Biochemist: The target is a helix-turn-helix DNA binding domain protein: MLSTGATISRTVENLLAIMVSEDRDRLAGSTVRRVYSEKLKALATHLGVSEAYLPRKIQAGTWDAKELDQLAEFFEMWPGDFVPGPGDAETETEKA

The starting antibody Fv, numbered sequentially along each chain, is: VH: EVQLLESGGGLVQPGGSLRLSCAASGFTSVSPADSWVRQAPGKGLEWVSAISYRGDKTYYADSVKGRFTISRDNSKNTLYLQMNSLRDEDTAVYYCAKTILLFGFILRVDWGQGTLVTVSS VL: DIQMTQSPSSLSASVGDRVTITCQASQDIGENLNWYQQRPGKAPKLLIFEVDNLQTGVPSRFSGSGSGTDFTFTISSLQPEDIATYYCQQDYSYPRTFGQGTKLEIK

Co-folded model of the target and the binder:
Amino acid sequence: MLSTGATISRTVENLLAIMVSEDRDRLAGSTVRRVYSEKLKALATHLGVSEAYLPRKIQAGTWDAKELDQLAEFFEMWPGDFVPGPGDAETETEKA
Amino acid sequence: EVQLLESGGGLVQPGGSLRLSCAASGFTSVSPADSWVRQAPGKGLEWVSAISYRGDKTYYADSVKGRFTISRDNSKNTLYLQMNSLRDEDTAVYYCAKTILLFGFILRVDWGQGTLVTVSS
Amino acid sequence: DIQMTQSPSSLSASVGDRVTITCQASQDIGENLNWYQQRPGKAPKLLIFEVDNLQTGVPSRFSGSGSGTDFTFTISSLQPEDIATYYCQQDYSYPRTFGQGTKLEIK
Repeated sequence: MLSTGATISRTVENLLAIMVSEDRDRLAGSTVRRVYSEKLKALATHLGVSEAYLPRKIQAGTWDAKELDQLAEFFEMWPGDFVPGPGDAETETEKA
Repeated sequence: EVQLLESGGGLVQPGGSLRLSCAASGFTSVSPADSWVRQAPGKGLEWVSAISYRGDKTYYADSVKGRFTISRDNSKNTLYLQMNSLRDEDTAVYYCAKTILLFGFILRVDWGQGTLVTVSS
Repeated sequence: DIQMTQSPSSLSASVGDRVTITCQASQDIGENLNWYQQRPGKAPKLLIFEVDNLQTGVPSRFSGSGSGTDFTFTISSLQPEDIATYYCQQDYSYPRTFGQGTKLEIK
């Protein structure tokens, strides 16, 4: 079982991969490498960190509540979606 | 460690229907783009269909458009291909292919072992 | 639709030979070109993505080059286990099209 920070980081990596794939489909002609680099830059800017620091932050898994809100905003999701519990997000929402 | 298992192939008459499934296990990363690729006996690879992660974008080869429907269920990590109005030329081994983009720009494509669809009288 | 034309359709070579396969796209696809290997009776396997990026675990004797419409796949020193059919594939746009394949045999 991953720590909460590692789980958030894994979700970020997965969402980046989805976003890159969707943007490539929309922007025919761009390579995966180019689109991936652009998305990393955009995320770093959104979080207010350098592009060089972002990979280390993801690897370290040190996320605070403000950063969770920023991730949710960037990926157009709810902060709770980054911290999956024992069930999926739909199940967690119903259990309140 | 990842395994992809296609199922649902078989023998069917022209005009018939089949539903293919591709179940994934052992995945630790999401598959943002999934596709079906087929190969007629003794022939080359033919791309058939693809679907976005959210399932809201679907794409088809002209040869199957209007007859085949791709879908996915992310909660079951399963990809589907509904094949209707089957024709002799649809006879092929059908592979599912799942594209994985790992952190650090490492692209991987995982393939199932294929399921045979035979369309004949 | 973008047509991908491979040359040659089949090839016989000896162990240790340099093998070259070419792929031509019907329009400029930039660097959106992948190479697949399919051994007899097996599913395809991605070898090279985006022209010249080797997949993890692929031996360094495999390489790719090109851009735009003309692409080359090279095996620097053919090994017995390289017997397969090789396909190029564009992923510039949908539909994602494959070349017709190049069957490689050992003489």

Structural biologist: Every structure and binding outcome here comes from computational prediction rather than measurement.

Biochemist: The first mutant is H:S52N, in CDR-H2. What happens?

Structural biologist: By the model, it is about as likely to bind as the start, which remains the running best. Serine has no stable contact, and asparagine only grazes the target's E22. Elsewhere, L:Y92 loses its backbone hydrogen bond to target G29.

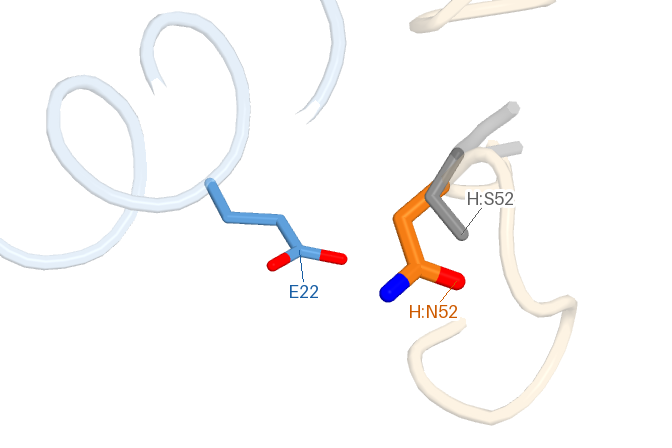
H:S52N near E22, with the old side chain gray, the new one orange and target residues blue. Each close-up shows one of several predicted models, with close polar atoms joined by dashes; the description keeps to bonds found in a majority of the models.

Biochemist: H: and L: mark our heavy and light chains, then, and bare residues are the target's. What about H:V30H in CDR-H1 with L:E50Y in CDR-L2?

Structural biologist: Predicted binding becomes far less likely. H:V30 rests against N14 and I18, while L:E50 lies against T31 and V32 and hydrogen-bonds to the backbone of V32 and R33. The mutant cannot be placed reliably. Either ring might crowd its site, but the effects can't be separated.

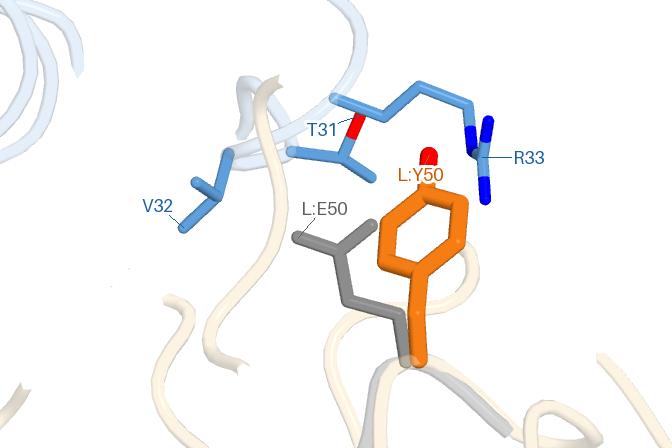
L:E50Y laid onto the earlier design's pose, beside T31, V32 and R33.

Biochemist: And H:L102F with L:R96Y, in the third CDR of each chain?

Structural biologist: The model rates this much less likely to bind, and finds no trustworthy pose. H:L102 only brushes Y36, but L:R96 forms a salt bridge with D25, despite the like-charged R24 nearby. Losing that bridge is a plausible cause, though the added phenylalanine could also matter.

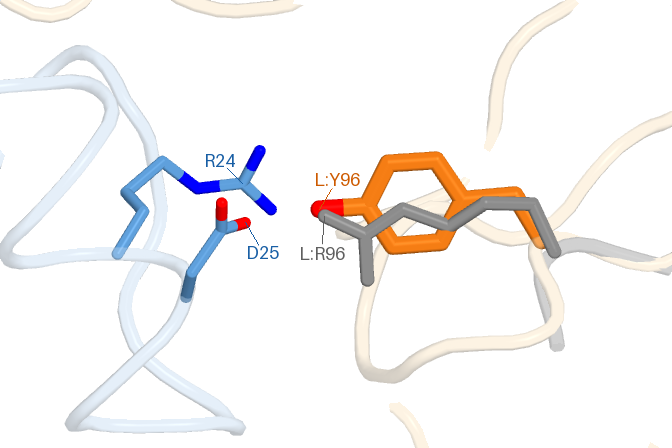
L:R96Y laid onto the earlier design's pose, with R24 and D25.

Biochemist: What does H:F105Y do in CDR-H3?

Structural biologist: It leaves the predicted chance of binding about level, so the start stays. Phenylalanine lies against V32, R33 and Y36; tyrosine keeps only Y36. L:N32 gains packing on G29 but loses its hydrogen bond to R24. The extra hydroxyl brings no evident benefit.

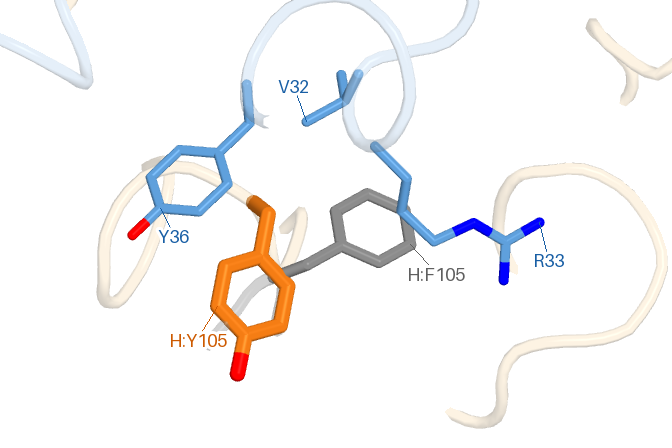
H:F105Y with V32, R33 and Y36.

Biochemist: How about L:S93R in CDR-L3?

Structural biologist: The model sees no real change, and it isn't kept. Both side chains just skim A28, in a target loop, so the new charge seems to find no partner.

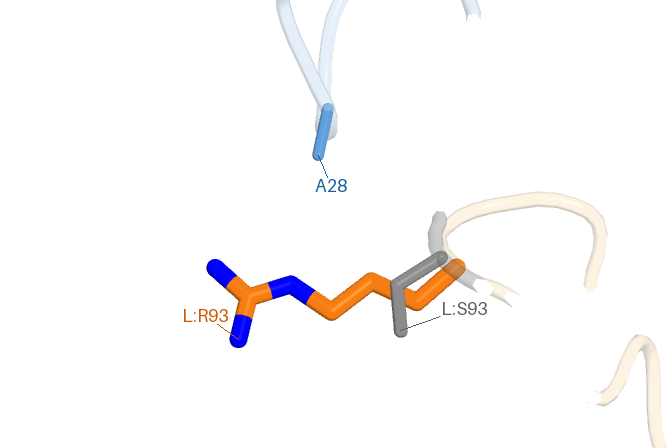
L:S93R beside A28.

Biochemist: And next door, L:Y92N?

Structural biologist: This mutant is more likely to bind, by the model, and becomes the running best. Tyrosine packs against G29 and makes a backbone-to-backbone hydrogen bond with it. Asparagine gives up the packing but still bonds to the G29 backbone. A small polar side chain may suit this loop, since glycine offers little for a ring to cover.

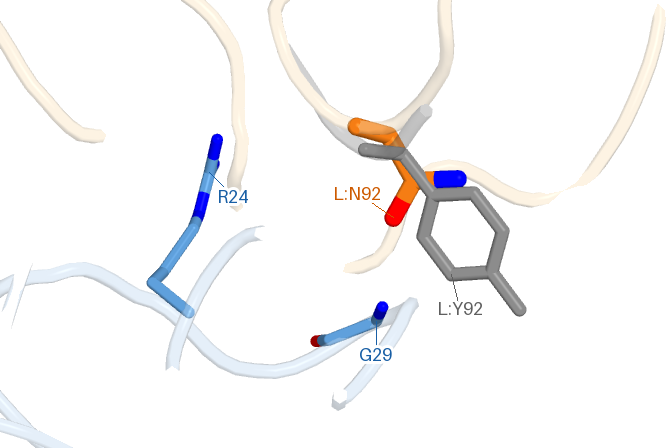
L:Y92N with R24 and G29.

Biochemist: On that background, what about H:S52N, H:K57R and H:F103L?

Structural biologist: Binding is predicted to be more likely, and all three carry forward. H:N52 grazes E22, and neither lysine nor arginine at H:57 holds a contact. Leucine at H:103, in CDR-H3, covers E13, P55 and I58 just as phenylalanine does. H:F105 gains a backbone hydrogen bond to Y36, while H:L101 leaves V32. The smaller side chain may let the loop settle differently, but no edit is isolated here.

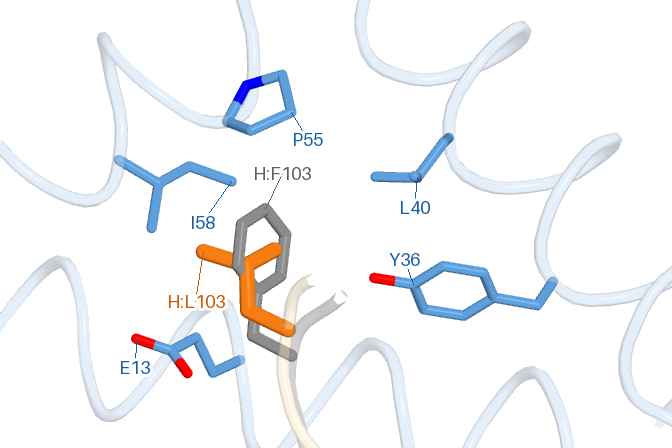
H:F103L among E13, Y36, L40, P55 and I58.

Biochemist: Suppose H:T28V, in CDR-H1, is paired with the reversal H:L103F?

Structural biologist: That is less likely to bind than the running best, by the model. Valine loses threonine's faint touch on R10. Phenylalanine meets the same residues as leucine, but H:F105 loses its bond to Y36 and H:L101 returns to V32. This fits a preference for leucine, although H:T28V could contribute.

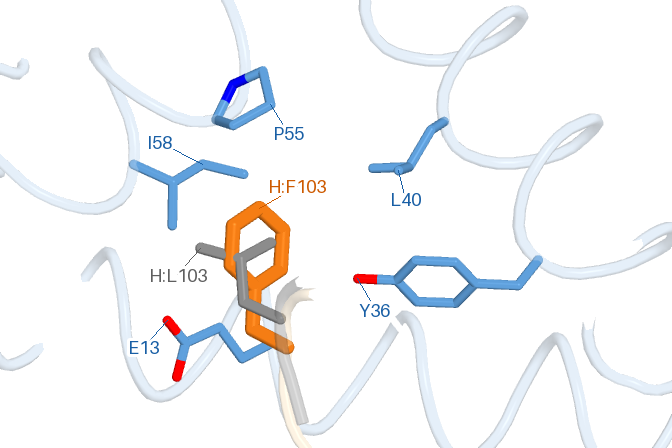
H:L103F among E13, Y36, L40, P55 and I58.

Biochemist: What comes of L:N32F in CDR-L1?

Structural biologist: The predicted likelihood of binding falls sharply. Asparagine hydrogen-bonds to R24 and the G29 backbone, and with phenylalanine no dependable pose emerges. A bulky ring without polar groups presumably can neither fit there nor replace those bonds.

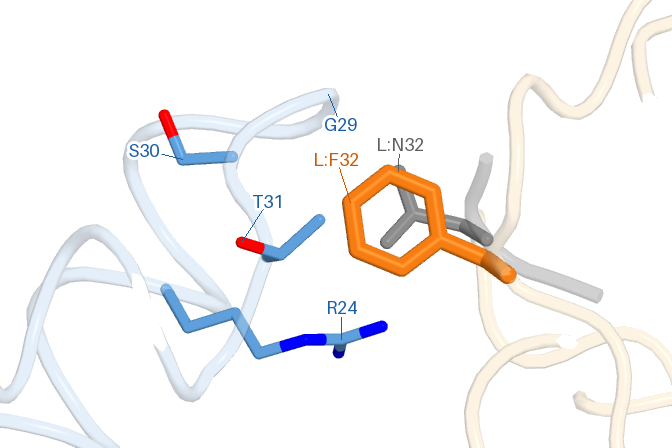
L:N32F laid onto the earlier design's pose, near R24, G29, S30 and T31.

Biochemist: And H:S29F in CDR-H1 with H:R54Y in CDR-H2?

Structural biologist: Together they make binding more likely in the model, giving a new running best. Serine hardly reaches N14, whereas H:F29 lies against R10 and E13. H:Y54 exchanges arginine's salt bridge with E22 for packing on I18 and E22. H:N52 settles against E22, H:L101 regains V32, and H:L103 gains a backbone bond to E13, though H:F105 loses its bond to Y36. Broader coverage of this helical surface may outweigh the lost charge pair.

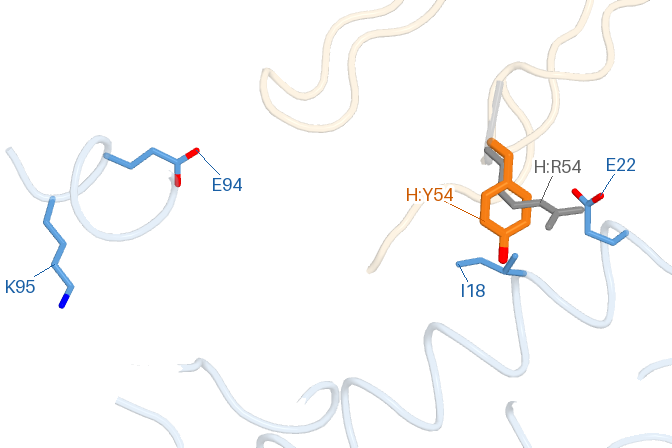
H:R54Y with target residues I18, E22, E94 and K95.

Biochemist: What if H:F29S, H:N52S and L:N92Y restore the starting residues?

Structural biologist: The mutant is predicted to be less likely to bind. H:S29 gives up R10 and E13, and H:S52 lacks asparagine's hydrogen bond and packing with E22. H:Y54 also leaves E22, and H:L103 loses its bond to E13. L:Y92 packs on A28 and G29, but the added contact evidently doesn't compensate.

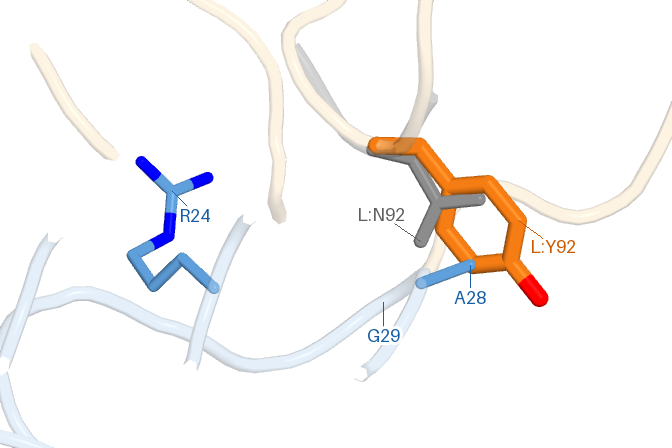
L:N92Y with R24, A28 and G29.

Biochemist: How do H:V30Q and H:P32F fare in CDR-H1?

Structural biologist: They lower the modelled chance of binding. Glutamine keeps valine's packing on N14 and I18 but loses the backbone bond to N14. Proline sits on A17, I18 and S21; phenylalanine shifts to V20, S21 and V32, with a backbone bond to S21. H:F29 loses R10. Compact residues may hold this loop against the helix better.

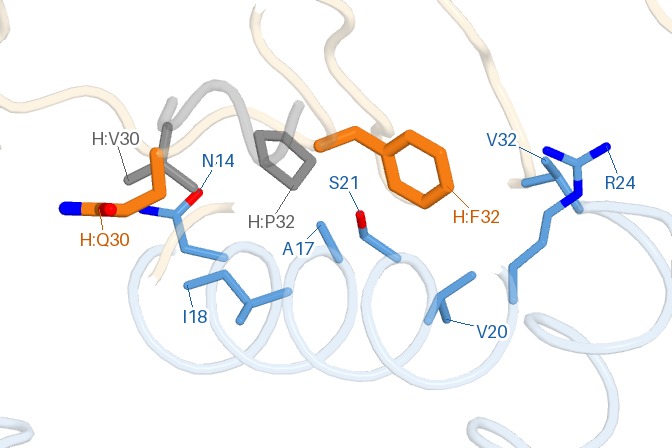
H:P32F and H:V30Q with N14, A17, I18, V20, S21, R24 and V32.

Biochemist: What about H:G104L in CDR-H3 with L:D91N in CDR-L3?

Structural biologist: By the model, binding is about equally likely, so the running best stands. Leucine trades glycine's backbone bond to Y36 for packing on P55. L:N91 keeps the backbone bond to R24 but loses aspartate's salt bridge. H:L103 loses P55 and its E13 bond, H:F105 swaps V32 for S37, and L:N53 reaches R33. The gains and losses may cancel.

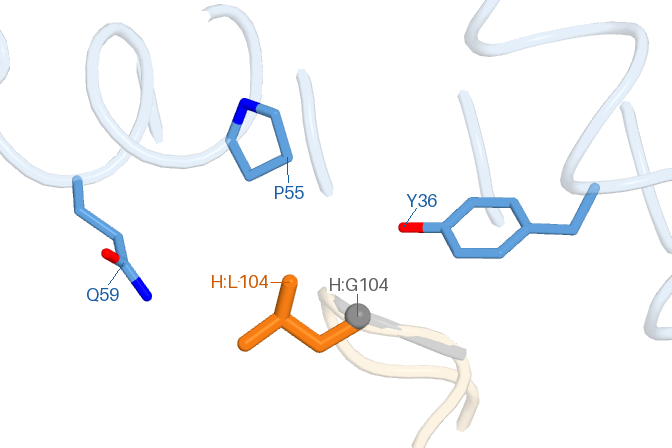
H:G104L near Y36, P55 and Q59.

Biochemist: And H:L101N with L:R96Q, in those same loops?

Structural biologist: The model makes this pair far less likely to bind. Leucine fills a largely hydrophobic patch of A17, V20, V32 and Y36, and arginine pairs with D25; neither replacement holds a contact. The pose shifts, and the backbone bonds from H:L103 to E13 and H:G104 to Y36 disappear. Both positions look like anchors, but their shares of the loss are unknown.

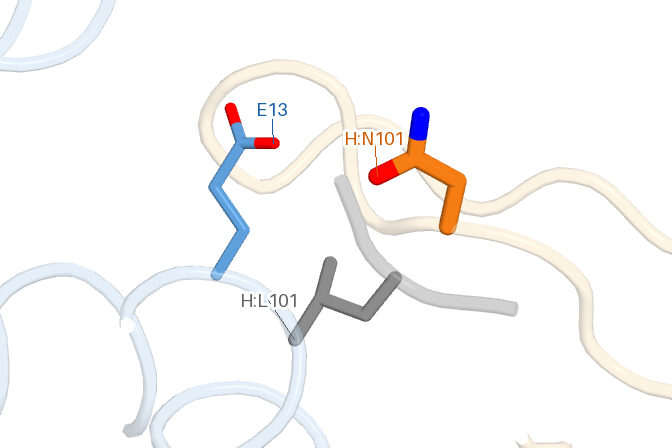
H:L101N near E13, with the old binder laid onto the new pose.

Biochemist: What happens with H:N52Y and L:D91W?

Structural biologist: Binding is less likely, the model says. H:Y52 packs on E22 and D25, and hydrogen-bonds to D25 instead of E22. L:W91 keeps the backbone bond to R24 without the salt bridge. New packing appears at S37 and R33, but H:Y54 leaves E22, and the bonds from H:L103 to E13 and H:G104 to Y36 go. The large rings may displace their neighbours.

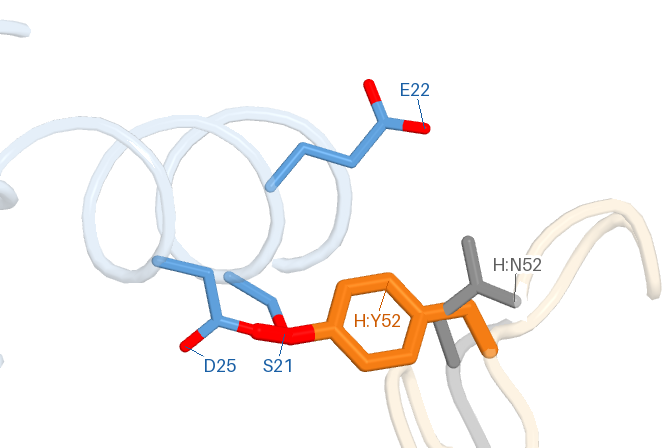
H:N52Y with S21, E22 and D25.

Biochemist: And H:L102T with H:I106L, both in CDR-H3?

Structural biologist: This mutant is more likely to bind, by the model, and takes over as the running best. H:102 stays peripheral, with threonine skimming E13 as well as Y36. Isoleucine at H:106 has no stable contact, but leucine lies against V32, R33 and Y36. H:L103 gains Y36 and L40 while leaving P55, H:L101 leaves Y36, and H:D56 no longer sits near the like-charged E22. The loop appears to repack favorably, though either edit could drive that.

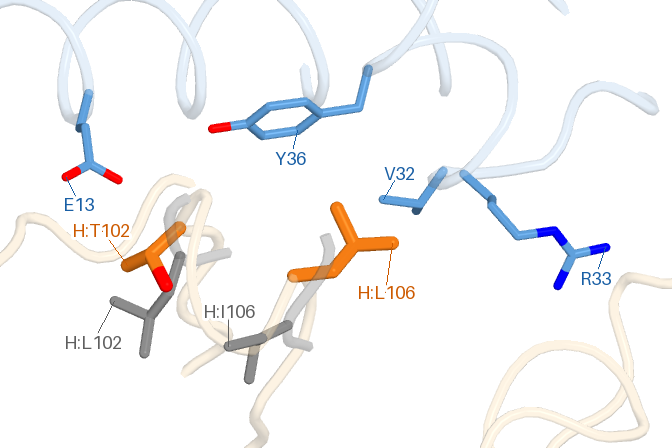
H:I106L and H:L102T with E13, V32, R33 and Y36.

Biochemist: Which design is best overall?

Structural biologist: That last one, which the model finds far more likely to bind than the start, with a confidently predicted interface. It carries H:S29F, H:S52N, H:R54Y, H:K57R, H:L102T, H:F103L, H:I106L and L:Y92N: VH: EVQLLESGGGLVQPGGSLRLSCAASGFTFVSPADSWVRQAPGKGLEWVSAINYYGDRTYYADSVKGRFTISRDNSKNTLYLQMNSLRDEDTAVYYCAKTILTLGFLLRVDWGQGTLVTVSS VL: DIQMTQSPSSLSASVGDRVTITCQASQDIGENLNWYQQRPGKAPKLLIFEVDNLQTGVPSRFSGSGSGTDFTFTISSLQPEDIATYYCQQDNSYPRTFGQGTKLEIK

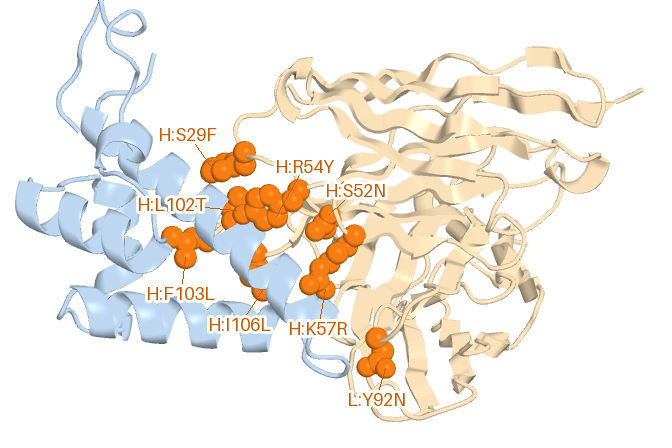
The whole final complex, with the target pale blue, the binder pale orange and side chains that differ from the start as orange spheres.

Biochemist: So what does this target want from a binder?

Structural biologist: The predictions favor heavy-chain packing on the helices. Leucines at H:101, H:103 and H:106 cover the surface around V20, V32, Y36, L40 and I58. Compact H:V30 and H:P32 sit by I18, flanked by aromatic H:F29, H:Y53 and H:Y54, while H:N52 hydrogen-bonds to E22.

From the light chain they favor polar partners: asparagines at L:32 and L:92 for the G29 backbone, L:E50 for R33 and the neighbouring backbone, and L:Y94 and L:R96 for D25. L:D91 pairs with R24, though one mutant loses that salt bridge without a net predicted cost.

The clearest thing to avoid is a bulky nonpolar ring at L:32. The predictions also caution against rings at L:50 or L:92, enlarging H:30 or H:32, making H:101 polar, and removing the charge at L:96, although much of that evidence comes from combined edits.